# Fitting a nanobody to a HicA family toxin

The surface covered by this nanobody had a loop at its centre, flanked by strands bearing acidic side chains and by a helix near the C-terminus. It belonged to a HicA family toxin from a type II toxin-antitoxin system of Hyphomicrobiales.

Target sequence: MAGKVPLLEQMRRNPRADWTIDDIARLCTEHQIELETPSRGSHYKAISPHIAGHLTIPAARPIKTPYIRSLVMMIDVHLELRRQASLGD

Starting nanobody sequence: EVQLVESGGGLVQPGGSLRLSCAASGFTISDYNMSWVRQAPGKGLEWVATITYSGRTTDYVDSVKGRFTISRDNAKKSLYLQMNSLRAEDTAVYYCARYGWVFGSFDYRGQGTLVTVSS

Structure prediction before any mutation:
């Protein structure tokens, strides 16, 4: 939508902003990324159905910039792999 | 050794239903995302559905969304595909597949089970 910057693009453009775990949860929901809550502490796991393994996100505030960048990259890979899978008909 | 064994295929009329099963052995299924893929006669391999290792998140190719449901039972080491409202274009050999660490590819799949949708 022309007047609305997607959350993924907001995080890509400014990974140094004060992003919260609620922001990460919204982003994951938007892109069908599972976000597994920890039983203890603040180490969340982001899990794509299209990527083996997971990304660990230490979400103690402030969430450090490298983890925001890694999440953006994971979602980029997730979207591309899904696109490639869908083209195999 | 890793083994995946599909079952439940058969001949069904358009609009019908089938449930496919996959029995997994030789690995800890609860560590792996799992998929169903299919190969129509004379065609390449097509991704159908994927489920995360926890079973909580699924995704589907657009052509089956709303008609097919992937599920898993990690305790029974099993993966399932419920197929409803079947169409002729769903005719294919269906394979259960495990994701490998190199993505865009599956490192193991079974022998397949044939689904034929015909009047």
């Amino acid at each position: 939508m022309a007047g609305k910057v997607p959350l993924l693009e907001q995080m890509r453009r400014n990974p140094r902003a004060d992003w919260t775990i609620d922001d990460i949860a919204r982003l994951c929901t938007e892109h069908q990324i599972e976000l597994e809550t920890p039983s203890r502490g603040s180490h969340y796991k982001a899990i794509s159905p299209h990527i083996a393994g997971h990304l660990t996100i230490p979400a103690a505030r402030p969430i450090k910039t490298p983890y925001i960048r890694s999440l953006v990259m994971m979602i980029d890979v997730h979207l591309e792999l899904r696109r490639q899978a869908s083209l195999g008909d | 050794e890793v083994q995946l064994v599909e079952s439940g295929g058969g001949l069904v009329q358009p609009g019908g239903s089938l449930r496919l099963s996959c029995a997994a052995s030789g690995f800890t299924i609860s560590d792996y995302n799992m998929s169903w893929v299919r190969q129509a006669p004379g065609k390449g391999l097509e991704w159908v559905a994927t489920i995360t290792y926890s079973g909580r998140t699924t995704d589907y190719v657009d052509s089956v969304k709303g008609r097919f449901t992937i599920s898993r039972d990690n305790a029974k080491k099993s993966l399932y595909l419920q197929m409803n409202s079947l169409r002729a274009e769903d005719t294919a050999v269906y394979y259960c597949a495990r994701y490998g660490w190199v993505f865009g590819s599956f490192d193991y799949r079974g022998q397949g089970t044939l689904v034929t949708v015909s009047s």

Every structure and outcome described here was predicted by computation, and none was measured. Each candidate was compared with the parent sequence, meaning the best design up to that point. Residues belong to the binder unless identified as the target's.

## 1. Y53→K + R56→K

The Y53→K + R56→K candidate was predicted to bind the target less well. In the parent's CDR2 loop, Y53 had rested against target I47, and R56 had formed salt bridges with target E34 and E36. Lysine preserved the charge at 56 but replaced an aromatic ring at 53. The candidate could not be placed reliably on the target and was set aside.

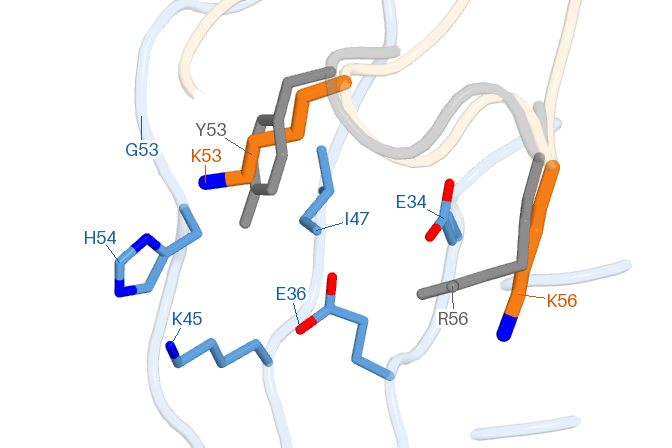
Y53→K + R56→K, with old side chains in gray, new ones in orange, and target E34, E36, K45 and I47 in blue. Each close-up shows one of several predicted models, with close polar atoms joined by dashes; the description keeps to bonds found in a majority of the models.

## 2. R56→K + W101→L

As a result of R56→K + W101→L, predicted affinity stayed about level. K56 lay against target E34 without arginine's salt bridges. In CDR3, L101 grazed target A52, whereas W101 had made no lasting contact. This tolerance of K56 suggested that Y53→K had been the greater liability in candidate 1. The parent sequence was retained.

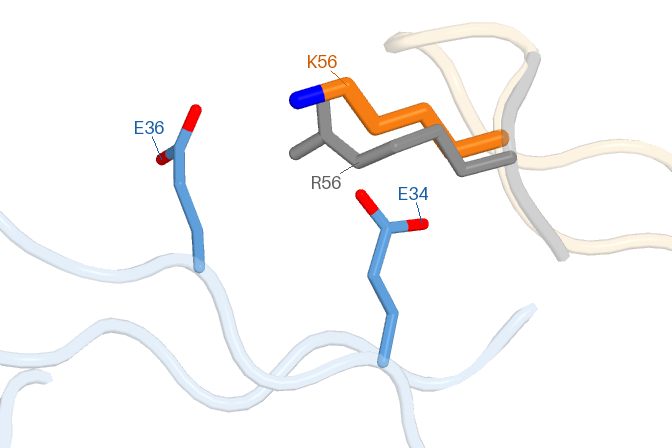
R56→K beside target E34 and E36.

## 3. T57→H + W101→F

Relative to the parent sequence, T57→H + W101→F made the nanobody a far poorer predicted binder. T57 had hydrogen-bonded to target E34 and fitted against target E34 and P49, while W101 had lacked a steady partner. No dependable complex emerged. Histidine may have been too bulky at 57, although its effect was not isolated.

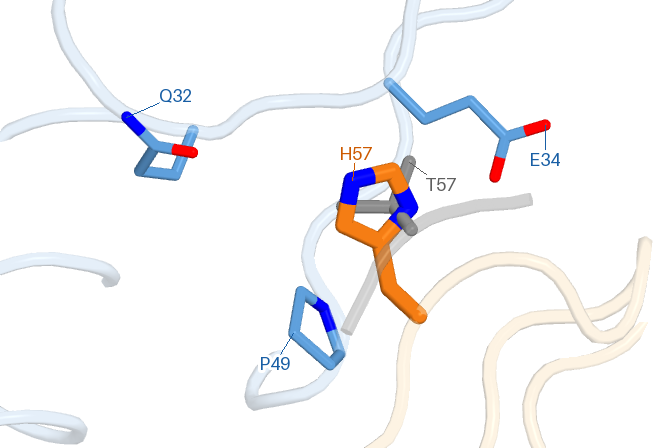
T57→H beside target Q32, E34 and P49.

## 4. Y53→R + T57→V

The Y53→R + T57→V candidate was predicted to bind the target better. R53 kept the contact with target I47 and added a salt bridge to target E36, albeit near the like charge of target K45. Valine, similar to threonine in shape, gave up the hydrogen bond to target E34 but nestled against target Q32, E34 and P49. T52 also gained packing against target E34. Either mutation could have supplied the benefit, and both entered the parent sequence.

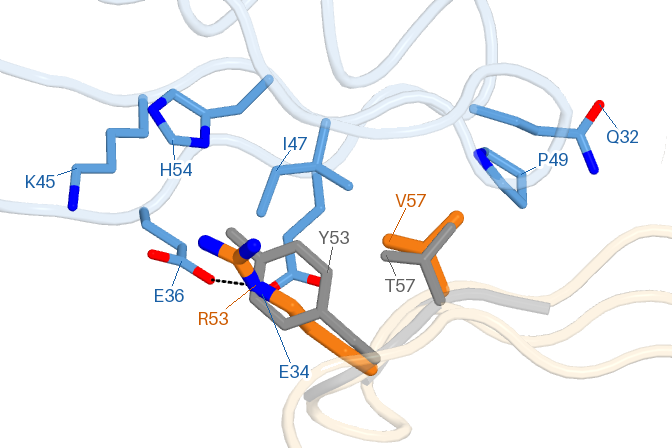
Y53→R + T57→V among target Q32, E34, E36, K45, I47 and P49.

## 5. T50→L + Y99→W + F103→H

With T50→L + Y99→W + F103→H, computed affinity fell sharply. In the new parent, T50 had sat against target P49, Y99 had skimmed target P49, H50 and A52, and F103 had met target Q84. Enlarging residues 50 and 99 may have crowded the target's central loop, but there was no trustworthy structure to confirm this.

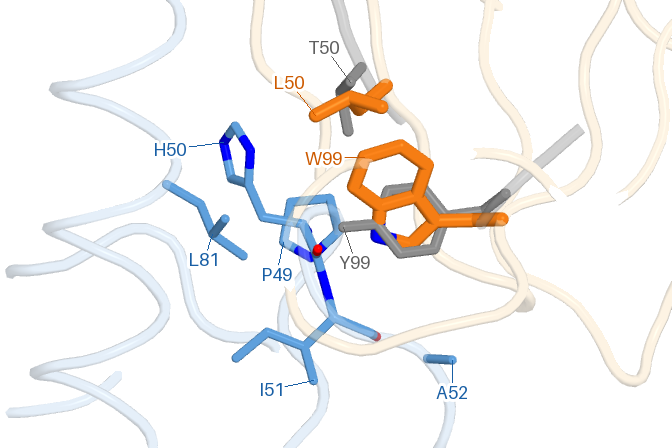
T50→L + Y99→W around target P49, H50, I51 and A52.

## 6. V57→Y + W101→F

Compared with the parent sequence, V57→Y + W101→F gave a much weaker predicted binder. V57 had fitted against target Q32, E34 and P49, and W101 in this parent had reached target A85. The replacements' contacts were uncertain. As in candidate 3, a ring at 57 was plausibly too large, but both candidates also carried W101→F.

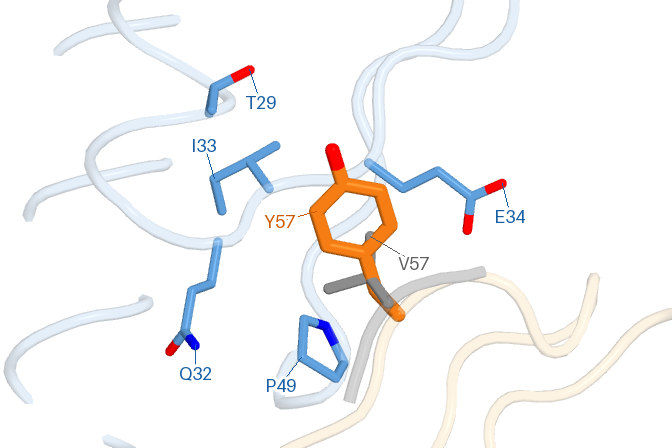
V57→Y near target T29, Q32, I33, E34 and P49.

## 7. D59→S + Y99→W

The D59→S + Y99→W candidate was predicted to bind far worse. D59 had hydrogen-bonded to target Q32 and H50 and paired with the positive charge of target R82, whereas Y99 had only brushed the central loop. Short, neutral serine probably could not sustain that network, though tryptophan's bulk may also have mattered. No convincing binding arrangement was found.

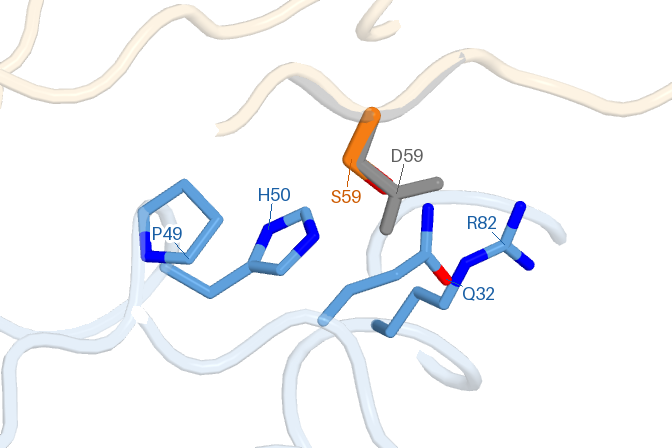
D59→S, overlaid on the parent's pose, with target Q32, P49, H50 and R82.

## 8. N33→Q + R53→Y + R56→T

As a result of N33→Q + R53→Y + R56→T, modelled affinity dropped steeply. N33 in CDR1 had hydrogen-bonded to the backbone of target S48 and I51, while R53 and R56 had formed salt bridges to target E36 and E34, respectively. The candidate's placement was unresolved. Backbone hydrogen bonds demand precise geometry, so glutamine's extra length may have hurt, as may the loss of positive charge.

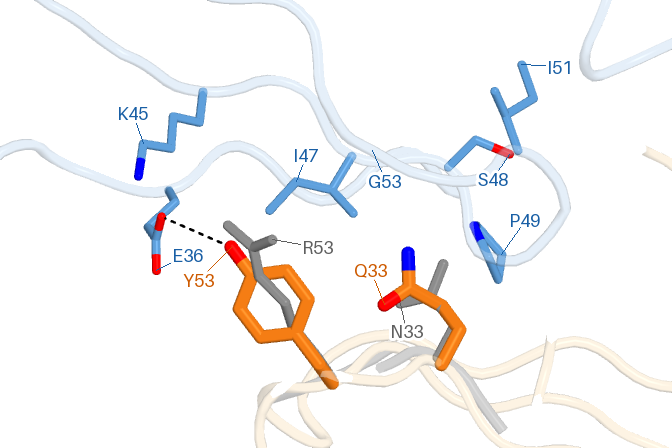
N33→Q + R53→Y with target E36, I47, S48, P49 and I51.

## 9. T52→V + S54→G + Y99→V

Relative to the parent sequence, T52→V + S54→G + Y99→V produced a far poorer binder in the prediction. T52 and S54 had each hydrogen-bonded to target E34, and Y99 had made only glancing contact. Neither valine nor glycine has a hydroxyl to offer a carboxylate. That loss was a plausible cause, although no reliable complex was available for inspection.

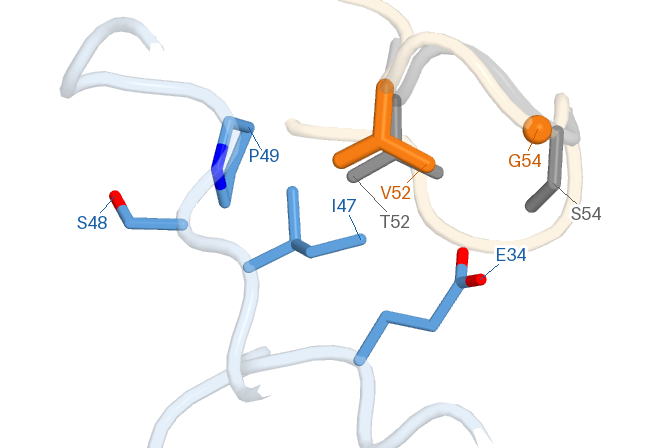
T52→V + S54→G beside target E34, I47, S48 and P49.

## 10. T50→A + T52→N + D59→G

The T50→A + T52→N + D59→G candidate was computed to bind much more weakly. The threonines had rested on target P49, T52 had hydrogen-bonded to target E34, and D59 had engaged target Q32, H50 and R82. The candidate had no well-defined position on the target. Removing the aspartate was a likely contributor, as in candidate 7, but the mutations could not be separated.

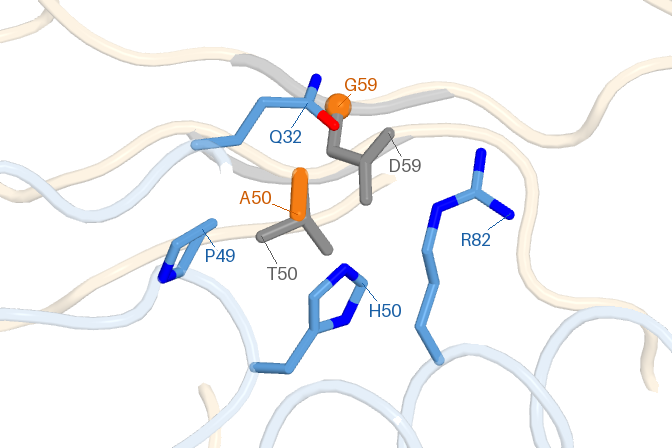
T50→A + D59→G, overlaid on the parent's pose, with target Q32, P49, H50 and R82.

## 11. S54→V + Y99→E

Following S54→V + Y99→E, predicted affinity decreased. Valine lost serine's hydrogen bond to target E34 and only grazed target E34 and E36. E99 settled against target A52, which tyrosine had scarcely reached. The missing hydroxyl, or the cost of putting a charge beside a nonpolar residue, could have outweighed that closer contact.

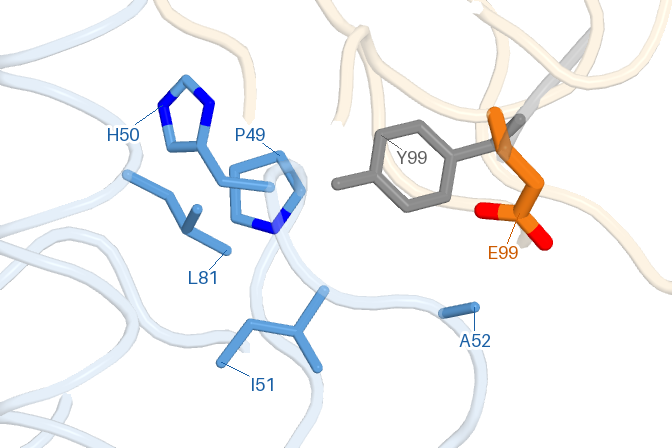
Y99→E near target P49, H50, I51 and A52.

## 12. T50→Y + V57→W + Y99→W

Against the parent sequence, T50→Y + V57→W + Y99→W made the nanobody a much poorer predicted binder. Compact T50 and V57 had both lain against target P49, with Y99 lightly touching the same loop. Every replacement was larger, so crowding was a reasonable inference, though the new contacts could not be established.

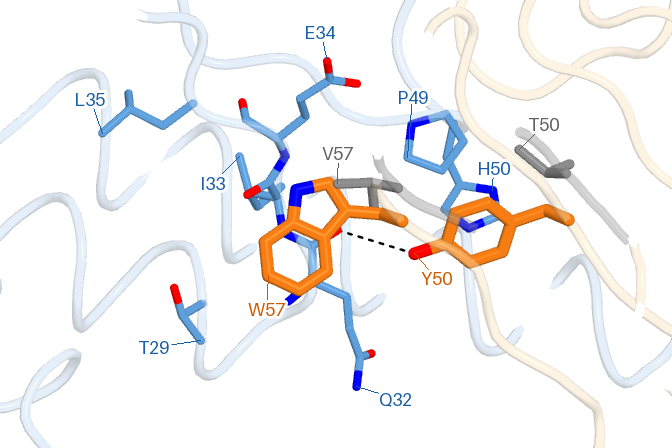
T50→Y + V57→W among target Q32, E34, P49 and H50.

## 13. R53→Y + W101→K

The R53→Y + W101→K candidate was predicted to bind the target worse. Y53 kept the packing against target I47 but lost the salt bridge to target E36. K101 merely brushed target A52, whereas tryptophan had leaned on target A85. N33 gained contact with target P49, apparently too little to compensate.

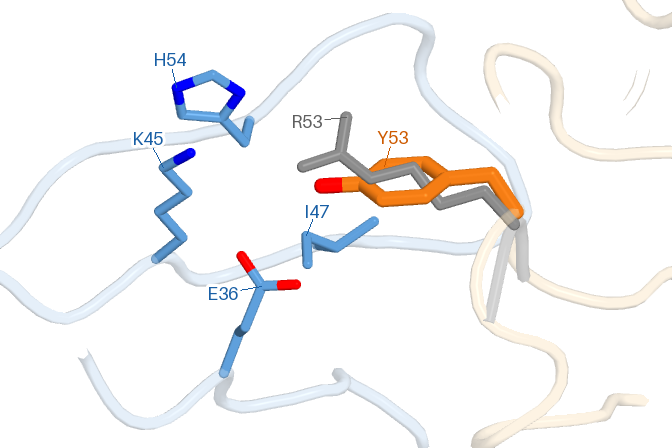
R53→Y beside target E36, K45, I47 and H54.

## 14. R56→S + F103→R

As a result of R56→S + F103→R, computed affinity declined. S56 offered target E34 a hydrogen bond in place of arginine's packing and salt bridge. R103 found no stable partner, whereas phenylalanine had rested on target Q84. Reduced packing at either site could have accounted for the decline.

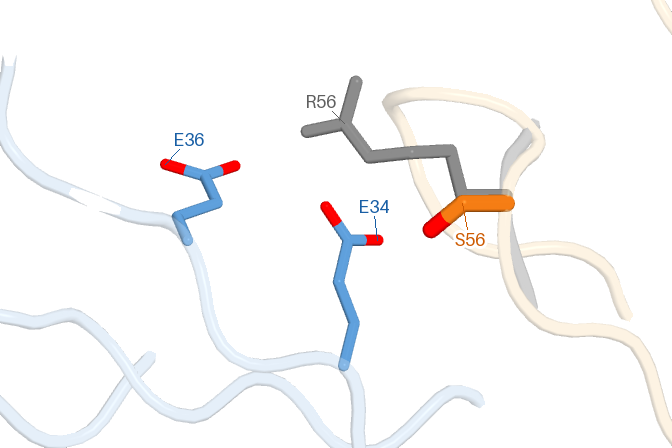
R56→S beside target E34 and E36.

## 15. N33→F + W101→Y

Relative to the parent sequence, N33→F + W101→Y yielded a far weaker predicted binder. N33 had hydrogen-bonded to the backbone of target S48 and I51, and W101 had contacted target A85. No credible complex was obtained. Phenylalanine's side chain cannot form those bonds, which, together with candidate 8, suggested a need for asparagine at 33.

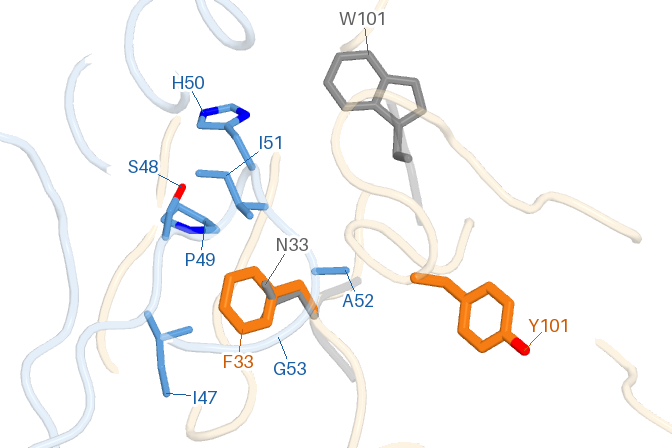
N33→F + W101→Y, overlaid on the parent's pose, with target S48, P49, I51 and A52.

## 16. T50→A + R56→N

The T50→A + R56→N candidate was modelled as binding less well. A50 still met target P49, but N56 exchanged arginine's packing and salt bridge with target E34 for a hydrogen bond. The backbone hydrogen bond between T58 and target Q32 also disappeared. Taken with candidates 2 and 14, this hinted that position 56 preferred a long, positive side chain. Candidate 4 remained the parent.

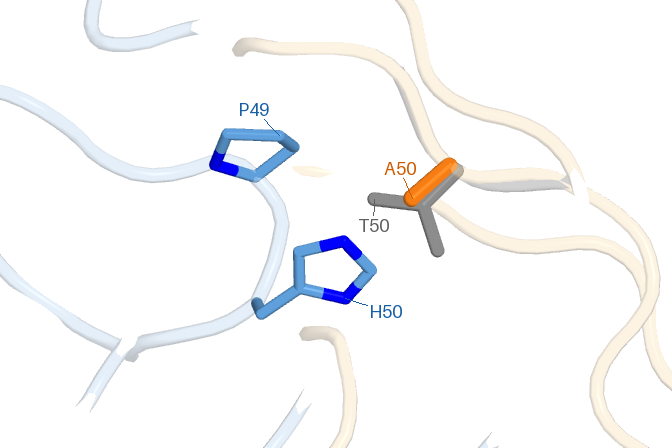
T50→A beside target P49 and H50.

## 17. R53→Y + T58→A + Y99→L

With R53→Y + T58→A + Y99→L, predicted affinity increased. L99 packed against target H50 and I51, in the loop that tyrosine had only skimmed. N33 gained packing and a backbone hydrogen bond at target P49, and W101 reached target A52.

In exchange, Y53 lost the salt bridge to target E36 while staying against target I47, and A58 lost the backbone hydrogen bond to target Q32. Packing also lapsed between T52 and target E34, and between V57 and target P49. A closer fit around the central loop may have outweighed these losses. All three mutations were carried forward.

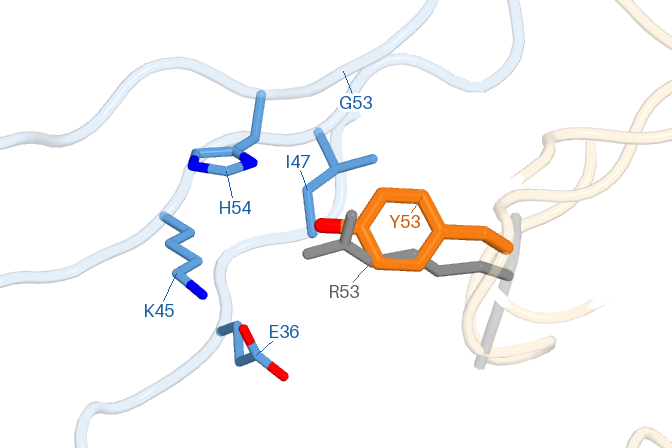
R53→Y with target E36, K45, I47, G53 and H54.

## 18. Y53→K + R56→K

Compared with the new parent sequence, Y53→K + R56→K gave a poorer predicted binder. K53 lost tyrosine's contact with target I47 and found no lasting substitute. K56 lay against target E34 but lacked the salt bridges to target E34 and E36, and W101 lost a contact with target G53. Since arginine had been accommodated at 53, lysine's weakness there probably lay in packing more than charge.

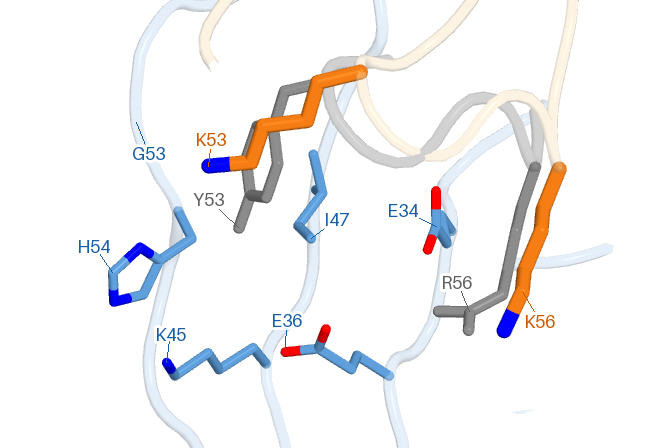
Y53→K + R56→K with target E34, E36, I47 and G53.

## 19. S54→T + L99→Q

The S54→T + L99→Q candidate was predicted to bind the target better. T54 preserved the hydrogen bond to target E34 and added packing against it, consistent with its extra methyl group. Y53 gained a hydrogen bond to target H54. Q99, however, gave up leucine's packing against target H50 and I51 and only grazed target A52, while W101 lost its packing against target A52 and G53. The contacts thus suggested a benefit from threonine but explained none from glutamine. Both mutations were kept.

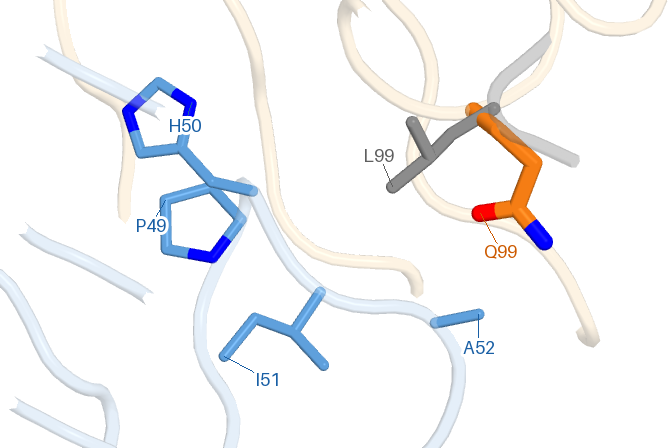
L99→Q near target P49, H50, I51 and A52.

## The resulting design

Candidate 19 was the best overall and was predicted to bind far better than the starting nanobody. Its net mutations were S54→T + T57→V + T58→A + Y99→Q, position 53 having returned to tyrosine.

Final sequence: EVQLVESGGGLVQPGGSLRLSCAASGFTISDYNMSWVRQAPGKGLEWVATITYTGRVADYVDSVKGRFTISRDNAKKSLYLQMNSLRAEDTAVYYCARQGWVFGSFDYRGQGTLVTVSS

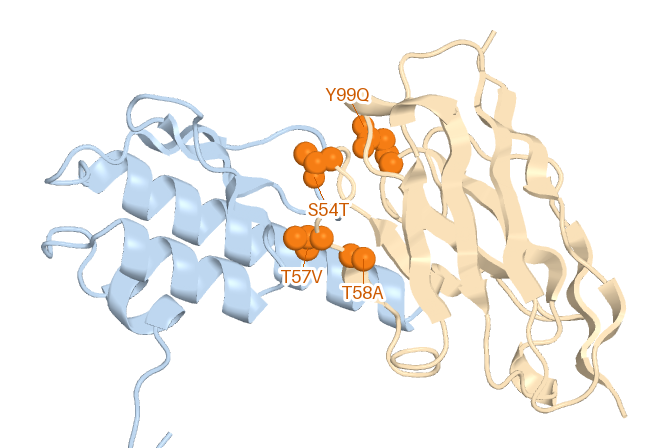
The final complex, with the target in pale blue, the binder in pale orange, and side chains that differ from the start as orange spheres.

## What this target wants from a binder

Along the target's strands, the predictions favored hydroxyl groups at binder positions 52 and 54 for target E34, and a long, positive residue at 56, where arginine paired with target E34 and E36. Position 53 suited tyrosine or arginine, each able to lie against target I47, and compact valine suited 57.

At the central loop, they favored N33 for bonding to the target's backbone and a small residue at 50 against target P49. D59 linked target H50 to target R82 on the helix, with support from the unvaried framework residues W47, Y60 and D62, while W101 met target A85. Leucine and glutamine at 99 both appeared in improved candidates, leaving no simple rule there.

The predictions disfavored candidates with rings at 57, bulky residues at 50, tryptophan at 99, lysine at 53 or short neutral residues at 56, as well as those lacking N33, D59 or the hydroxyls at 52 and 54. Because mutations always came in combination, each of these preferences remained an inference.